# Tuning a minibinder against an antirepressor C-terminal domain protein

Target, an antirepressor protein C-terminal domain-containing protein from Alphaproteobacteria: MTTLHALGINPSDLMNAQQDLILMLKGNSCAWKVPRGWRTKRPGKDFQPRTGESLIRQQLASVHFGKGSPRLVLTSAGEEMATAIEAARRSRKGRAA

Starting binder, 63 residues: SEEEEDLIRNVYILLDGSEYLPKIRELVRMLREGILSAEEVAERAYRLYLERSEEIEREENDN

Computed backbone of the complex, before any changes:
């Protein structure tokens, strides 16, 4: 198990789409592989293939095989990053400057 | 088996592209012949997926 600290990645190192996908994965548990990339169900949203690929390369998400299409799922480090993103976004709202 | 067919379907979905068909067919053959386990096939498919992504990123950066 790799911790977020060991990876040395901060929320500011991620593009907005990557942050959005991480938060959607936390809320949806997974995203499904579709022709246009990765799709969540609640709410339904499609993310570009390279957004998911970037999370995989950074070890923030991984692909699980099973029934239906492959699923993109947060790793332990990805779960920690979701928490950090939420905290960072809360801090920015409080400093709306 | 159903588990093998599910894995095969997932591999085809993950590696959606004609350029991978020969490699996917080889992985499927090895799985069905018992040369590779389901886990080994999944790992190889995953690596191919990441290699494709690197190639696409380099091409976009070069342009």

The binder's first helix lies against a target loop running from Phe65 to Pro70, while its third helix meets a target helix bearing Arg50, Glu53, Ile56 and Arg57. Target strands add Lys33, Trp38 and Val63.

Every structure and binding effect here is computed, not measured. Each candidate is compared with the parent sequence, the best design so far, and its mutations carry forward only if it becomes the new parent. Residues belong to the binder unless marked as the target's.

## Candidate 1

With Glu33→Asp, Ala42→Gly and Tyr46→Thr, predicted binding is much stronger, and this becomes the parent sequence. In the third helix, Ala42 rested on target Phe65 and Tyr46 on target Ile56 and Val63; their smaller replacements only graze these residues. Position 33 makes no steady contact either way. Less bulk may let the helix settle better, though no mutation is tested alone.

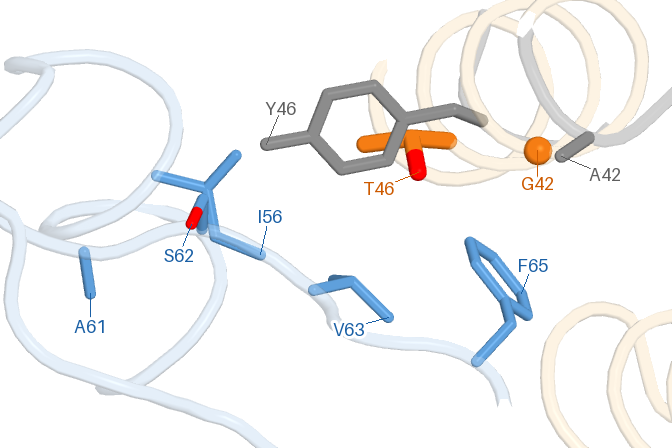
Tyr46→Thr and Ala42→Gly near target Ile56, Val63 and Phe65, with old side chains gray, new ones orange and target residues blue. Dashes in these pictures mark polar contacts in a single prediction; a bond that most other predictions lack is treated as absent in the text.

## Candidate 2

Asn10→Tyr, Ile13→Met and Thr46→Tyr make predicted binding much weaker, leaving no reliable model of the complex. In the parent, first-helix Asn10 hydrogen-bonds to the backbone of target Gly66 and Gly68, and Ile13 lies against target Lys33, Ser69 and Pro70. A tyrosine ring probably cannot reproduce the small amide's fit.

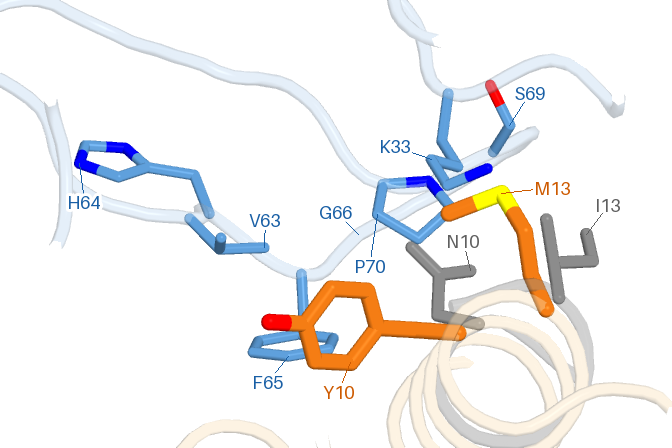
Asn10→Tyr and Ile13→Met, overlaid on the parent's pose, near target Lys33, Phe65 and Pro70.

## Candidate 3

For Asn10→Ala, Leu50→Phe and Glu57→Leu, predicted binding is far weaker, and the binder's placement is uncertain. Alanine has no side-chain group to bond with the target loop, while phenylalanine may crowd Leu50's place against target Glu53, Ile56 and Arg57. Glu57 has no steady partner in this parent.

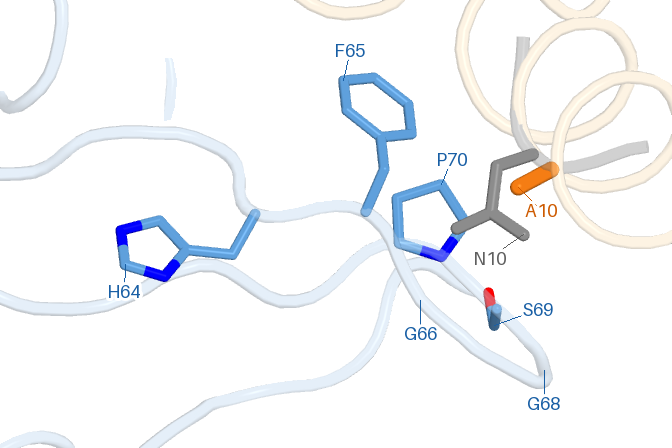
Asn10→Ala near target Phe65, Gly66 and Gly68.

## Candidate 4

Asp6→Gln, Asn10→Gly and Glu54→Leu also give much weaker predicted binding and no dependable pose. Glycine removes the loop-binding amide and tends to destabilize helices. The other mutations remove negative charges beside target Lys67 and Arg57, which may add to the loss.

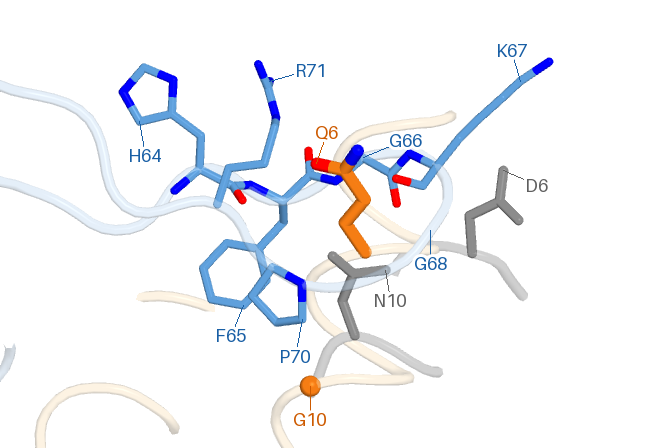
Asn10→Gly and Asp6→Gln, overlaid on the parent's pose, near target Gly66, Lys67 and Gly68.

## Candidate 5

Combining Asn10→Phe, Gly42→Val and Thr46→Tyr sharply weakens predicted binding, and the model finds no convincing arrangement. All three add bulk around target Phe65. Large and small replacements of Asn10 have now fared alike, suggesting that its hydrogen bonds matter, although other mutations always accompany them.

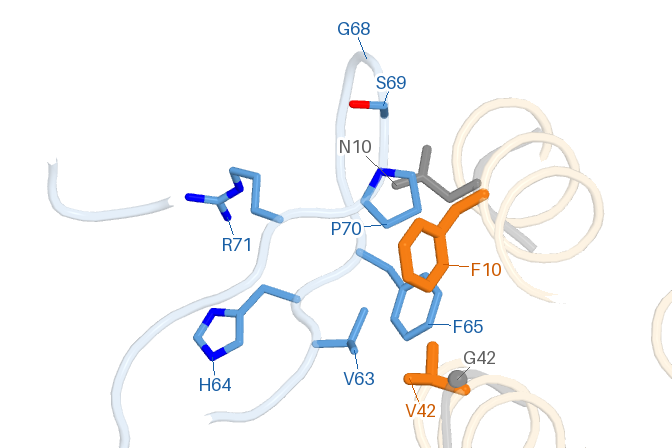
Asn10→Phe and Gly42→Val, overlaid on the parent's pose, near target Val63, Phe65 and Pro70.

## Candidate 6

With Arg52→Met alone, predicted binding is much weaker and the pose is unresolved. Arg52, in the third helix, only brushes target Glu53, too little contact to explain the effect. Its positive charge may help at a distance or stabilize the acidic binder itself.

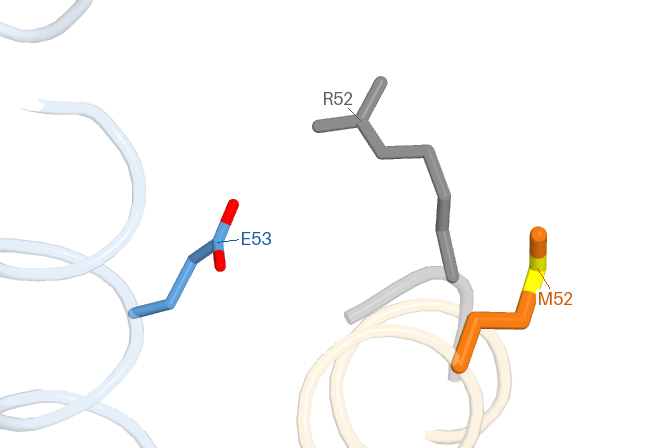
Arg52→Met, overlaid on the parent's pose, near target Glu53.

## Candidate 7

Leu7→Val, Ile13→Gln and Thr46→Tyr weaken predicted binding. Val7 still meets target Phe65, but Gln13 loses Ile13's contact with target Lys33. Tyr46 presses on target Ile56, Ser62 and Val63, while Tyr49 loses target Lys33 and Leu50 loses target Glu53. New hydrogen bonds from Arg9 to the target loop apparently do not compensate.

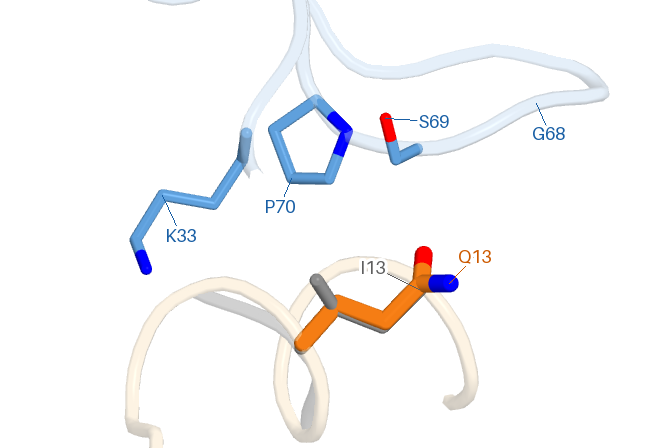
Ile13→Gln near target Lys33, Ser69 and Pro70.

## Candidate 8

Predicted binding for Val11→Ile, Leu50→Phe and Glu60→Arg is far weaker, with no trustworthy pose. Val11 only skims target Phe65, and Glu60 forms a salt bridge with target Arg50. Phe50 recurs from candidate 3, hinting that a rigid ring fits poorly against the target helix, but its effect is not isolated.

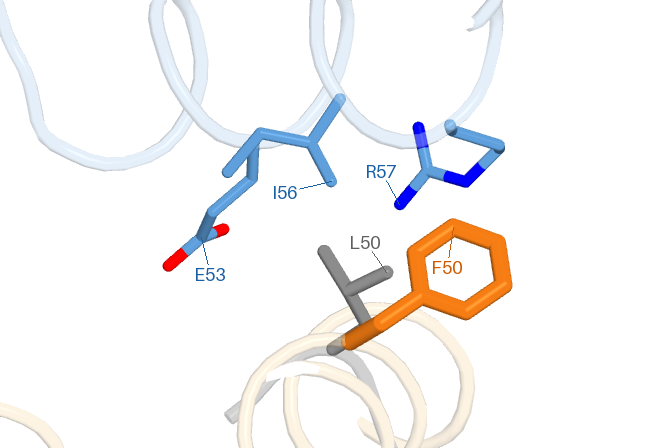
Leu50→Phe near target Glu53, Ile56 and Arg57.

## Candidate 9

Leu7→Gln, Leu14→Lys and Tyr49→Arg greatly weaken predicted binding and leave the docking uncertain. Both leucines cover target Phe65, Leu14 also meets target Trp38, and Tyr49 hydrogen-bonds to target Trp38 and Glu53. Polar and charged replacements likely suit this aromatic surface poorly, especially with target Lys33 nearby to repel positive charge.

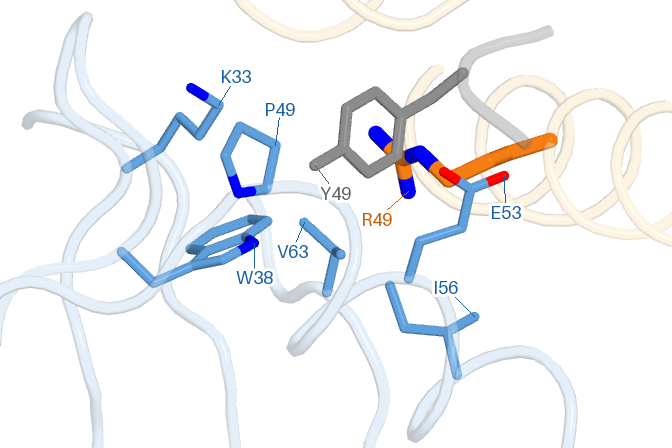
Tyr49→Arg near target Lys33, Trp38, Glu53 and Ile56.

## Candidate 10

Ser53→Gly makes predicted binding stronger, giving a new parent sequence. Serine hydrogen-bonded to target Glu53, whereas glycine just grazes target Glu53 and Arg57. Glu57 now reaches target Arg50, though it also nears the like-charged target Glu53. Room for the helices to approach may be worth more than the lost bond.

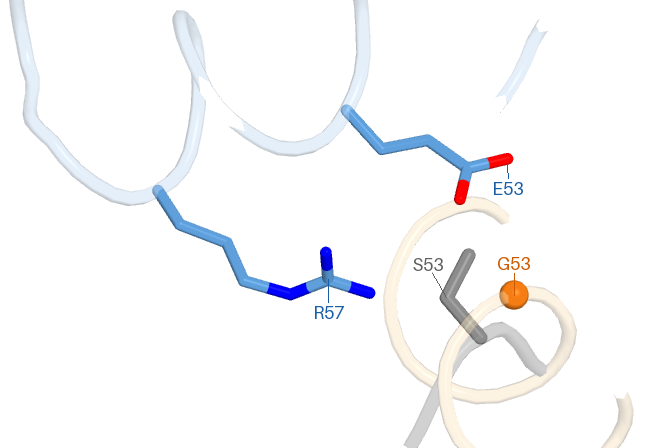
Ser53→Gly near target Glu53 and Arg57.

## Candidate 11

After Leu15→Phe, Ser18→Pro and Gly53→Ala, predicted binding is much weaker and no clear pose emerges. Neither Leu15 nor Ser18 steadily touches the target, but proline could disturb the second helix. Alanine also puts a side chain back at position 53, where space may be tight.

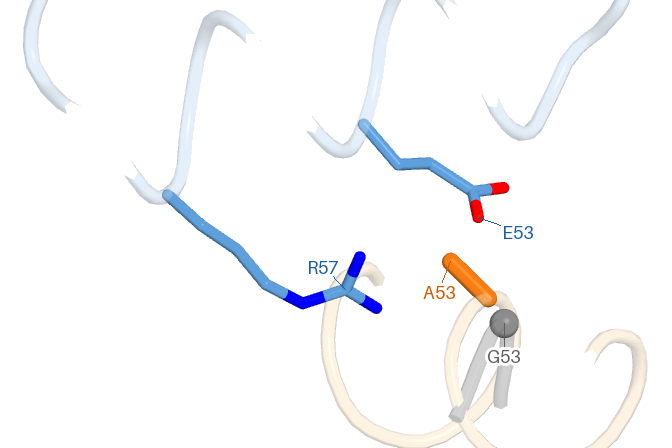
Gly53→Ala, overlaid on the parent's pose, near target Glu53 and Arg57.

## Candidate 12

Asp6→Asn, Leu14→Met and Gly42→Thr yield weaker predicted binding. Met14 keeps leucine's partners and adds target Val63, and Thr42 sits more firmly on target Phe65. Asn6, now uncharged, shifts from target Lys67 to Gly66. The extra packing may not offset the lost attraction to the lysine.

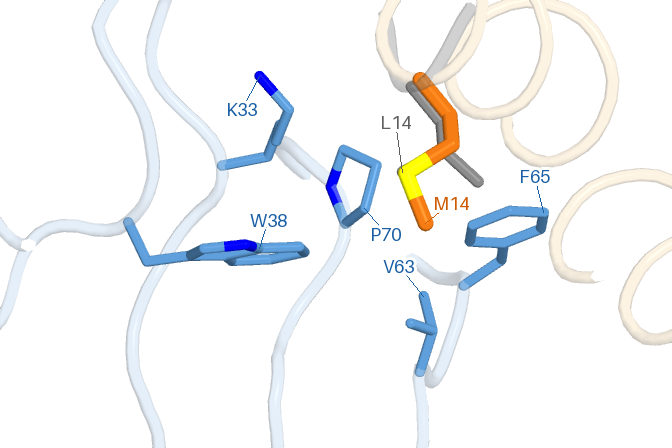
Leu14→Met near target Trp38, Val63 and Phe65.

## Candidate 13

With Tyr49→Trp, Glu54→Arg and Glu60→Asp, predicted binding is far weaker. Trp49 keeps tyrosine's packing but loses its hydrogen bond to target Trp38. Arg54 turns a salt bridge with target Arg57 into a meeting of like charges, a plausible penalty. The shorter Asp60 no longer bridges to target Arg50.

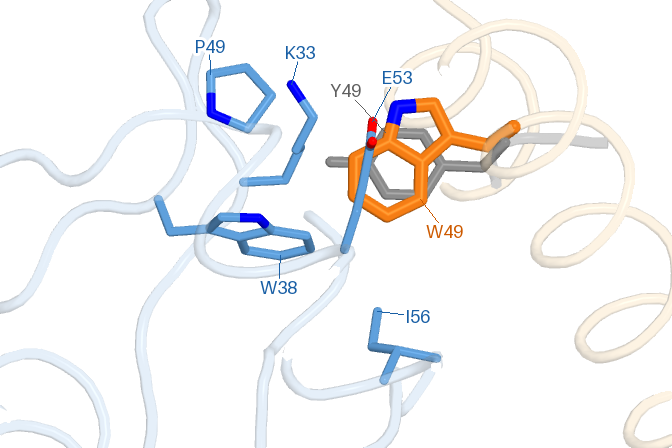
Tyr49→Trp near target Lys33, Trp38 and Ile56.

## Candidate 14

Glu2→Asp, Leu14→Val and Glu54→Leu produce much weaker predicted binding, without a credible pose. Valine may be too short to span target Lys33, Trp38 and Phe65 as Leu14 does, and leucine cannot keep Glu54's salt bridge with target Arg57. Glu2 has only slight contact with target Lys67.

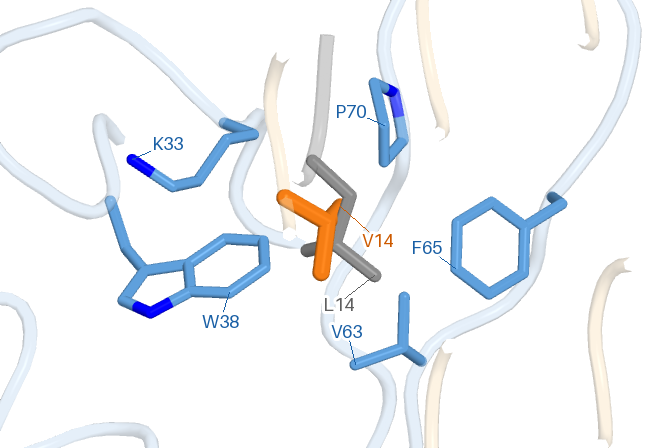
Leu14→Val near target Lys33, Trp38 and Phe65.

## Candidate 15

Gly42→Lys, Thr46→Met and Leu50→Glu leave predicted binding far weaker. Lys42 and Met46 both lean on target Phe65, but Glu50 keeps only target Ile56 among leucine's partners and loses the backbone hydrogen bond to target Arg57. Added bulk and a charge against a hydrophobic residue may together unseat the third helix.

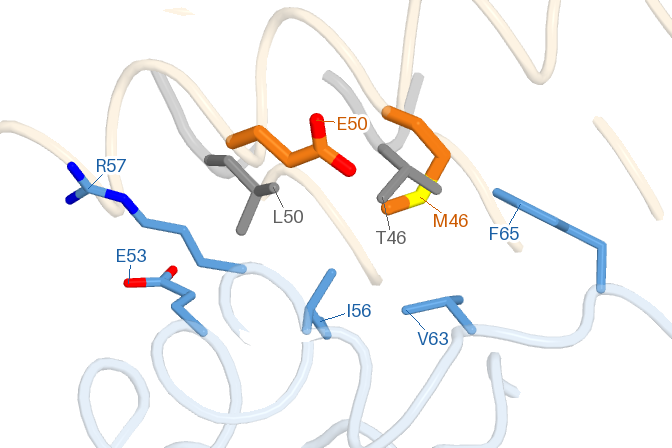
Leu50→Glu and Thr46→Met near target Ile56, Arg57, Val63 and Phe65.

## Candidate 16

Ile13→Ala by itself weakens predicted binding. Isoleucine reaches target Lys33, Ser69 and Pro70, while alanine reaches only the proline. Farther away, Glu57 loses its packing against target Arg50. Position 13 appears to need enough hydrophobic bulk to cover the end of the target loop.

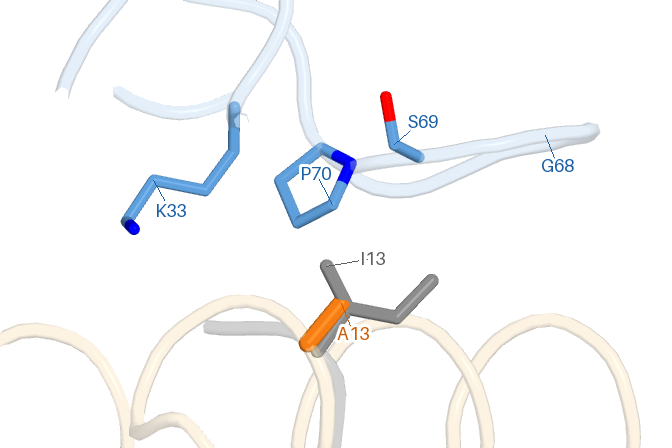
Ile13→Ala near target Lys33, Ser69 and Pro70.

## Candidate 17

For Glu2→Leu, Tyr49→Leu, Glu54→Tyr and Glu57→Lys, predicted binding is much weaker, and the complex cannot be modelled with confidence. Leucine lacks Tyr49's ring and its hydroxyl for bonding to target Trp38. The other mutations remove acids near target Lys67, Arg57 and Arg50, so several losses may combine.

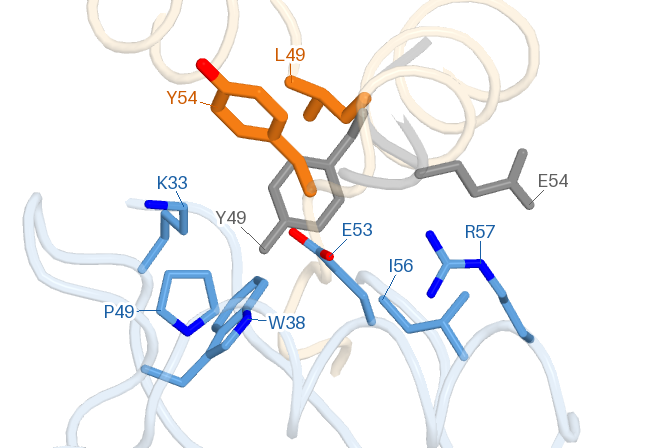
Tyr49→Leu and Glu54→Tyr, overlaid on the parent's pose, near target Trp38, Ile56 and Arg57.

## Candidate 18

Glu43→Gln, Glu57→Ala and Glu60→Arg strengthen predicted binding, and all three enter the parent sequence. None of the new residues steadily touches the target, and the salt bridges from Glu57 and Glu60 to target Arg50 disappear. Relieving the repulsion between Glu57 and target Glu53 may help, but the contacts do not fully explain the gain.

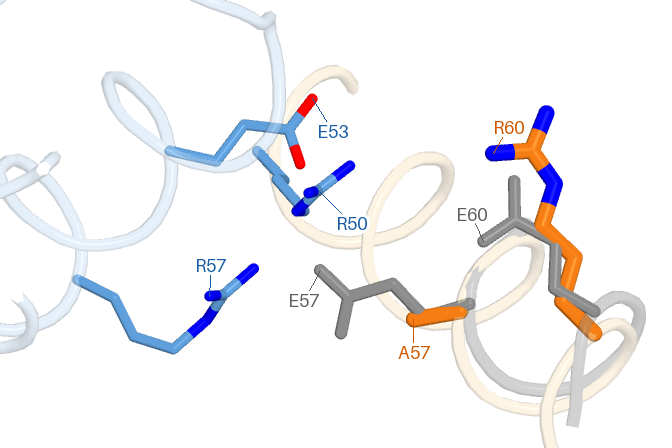
Glu57→Ala and Glu60→Arg near target Arg50, Glu53 and Arg57.

## Candidate 19

With Glu4→Ile, Leu15→Val, Asp16→Pro and Glu54→Asp, predicted binding is stronger, and the mutations are kept. In the parent, Glu54 only grazes target Arg57; the shorter Asp54 forms salt bridges with both target Arg50 and Arg57. Gly53 gains a backbone hydrogen bond to target Arg50, and Leu14 trades target Lys33 for Val63 and Pro70. Asp54 is a plausible contributor, though the other three, which make no steady contact, could act by reshaping the binder.

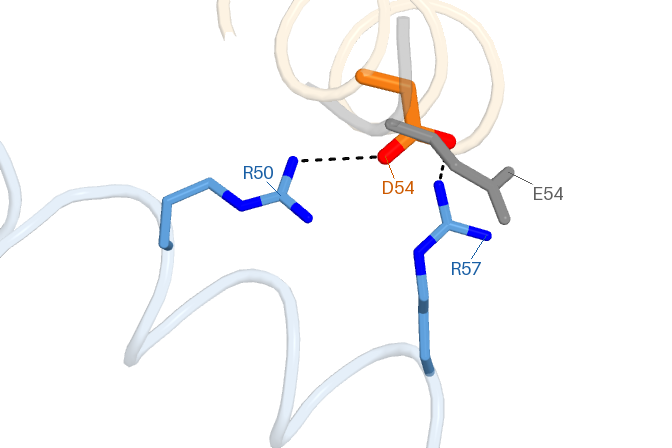
Glu54→Asp near target Arg50 and Arg57.

## What this target wants from a binder

The best design overall carries the mutations of candidates 1, 10, 18 and 19. Its interface is modelled with confidence, and its predicted binding is much stronger than the starting binder's.

Final binder: SEEIEDLIRNVYILVPGSEYLPKIRELVRMLRDGILSAEEVGQRATRLYLERGDEIARERNDN

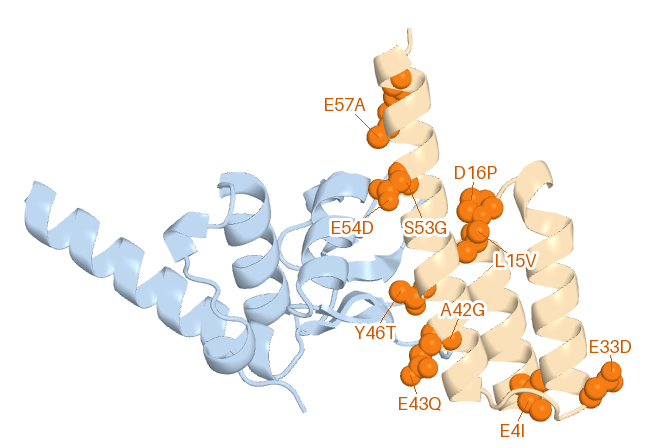
The final complex, with the target pale blue, the binder pale orange and side chains that differ from the start as orange spheres.

On the first helix, the predictions favor Asn10 bonding to the target loop's backbone, surrounded by hydrophobic Leu7, Ile13 and Leu14 over target Phe65, Pro70 and Trp38. Acidic residues at positions 2 and 6 pair with target Lys67.

On the third helix, they favor Tyr49 packing against and hydrogen-bonding to target Trp38, Leu50 against target Ile56, and Asp54 bridging the target's Arg50 and Arg57. Small residues suit positions 42 and 46, glycine suits 53, and Arg52 is worth keeping despite its slight contact.

The predictions discourage replacing Asn10 or Tyr49, trimming Ile13, putting charge on the hydrophobic patch, adding bulk at 42, 46 or 50, and removing the acid at 54. Only the effects at positions 13, 52 and 53 rest on single mutations; the others are inferred from combinations.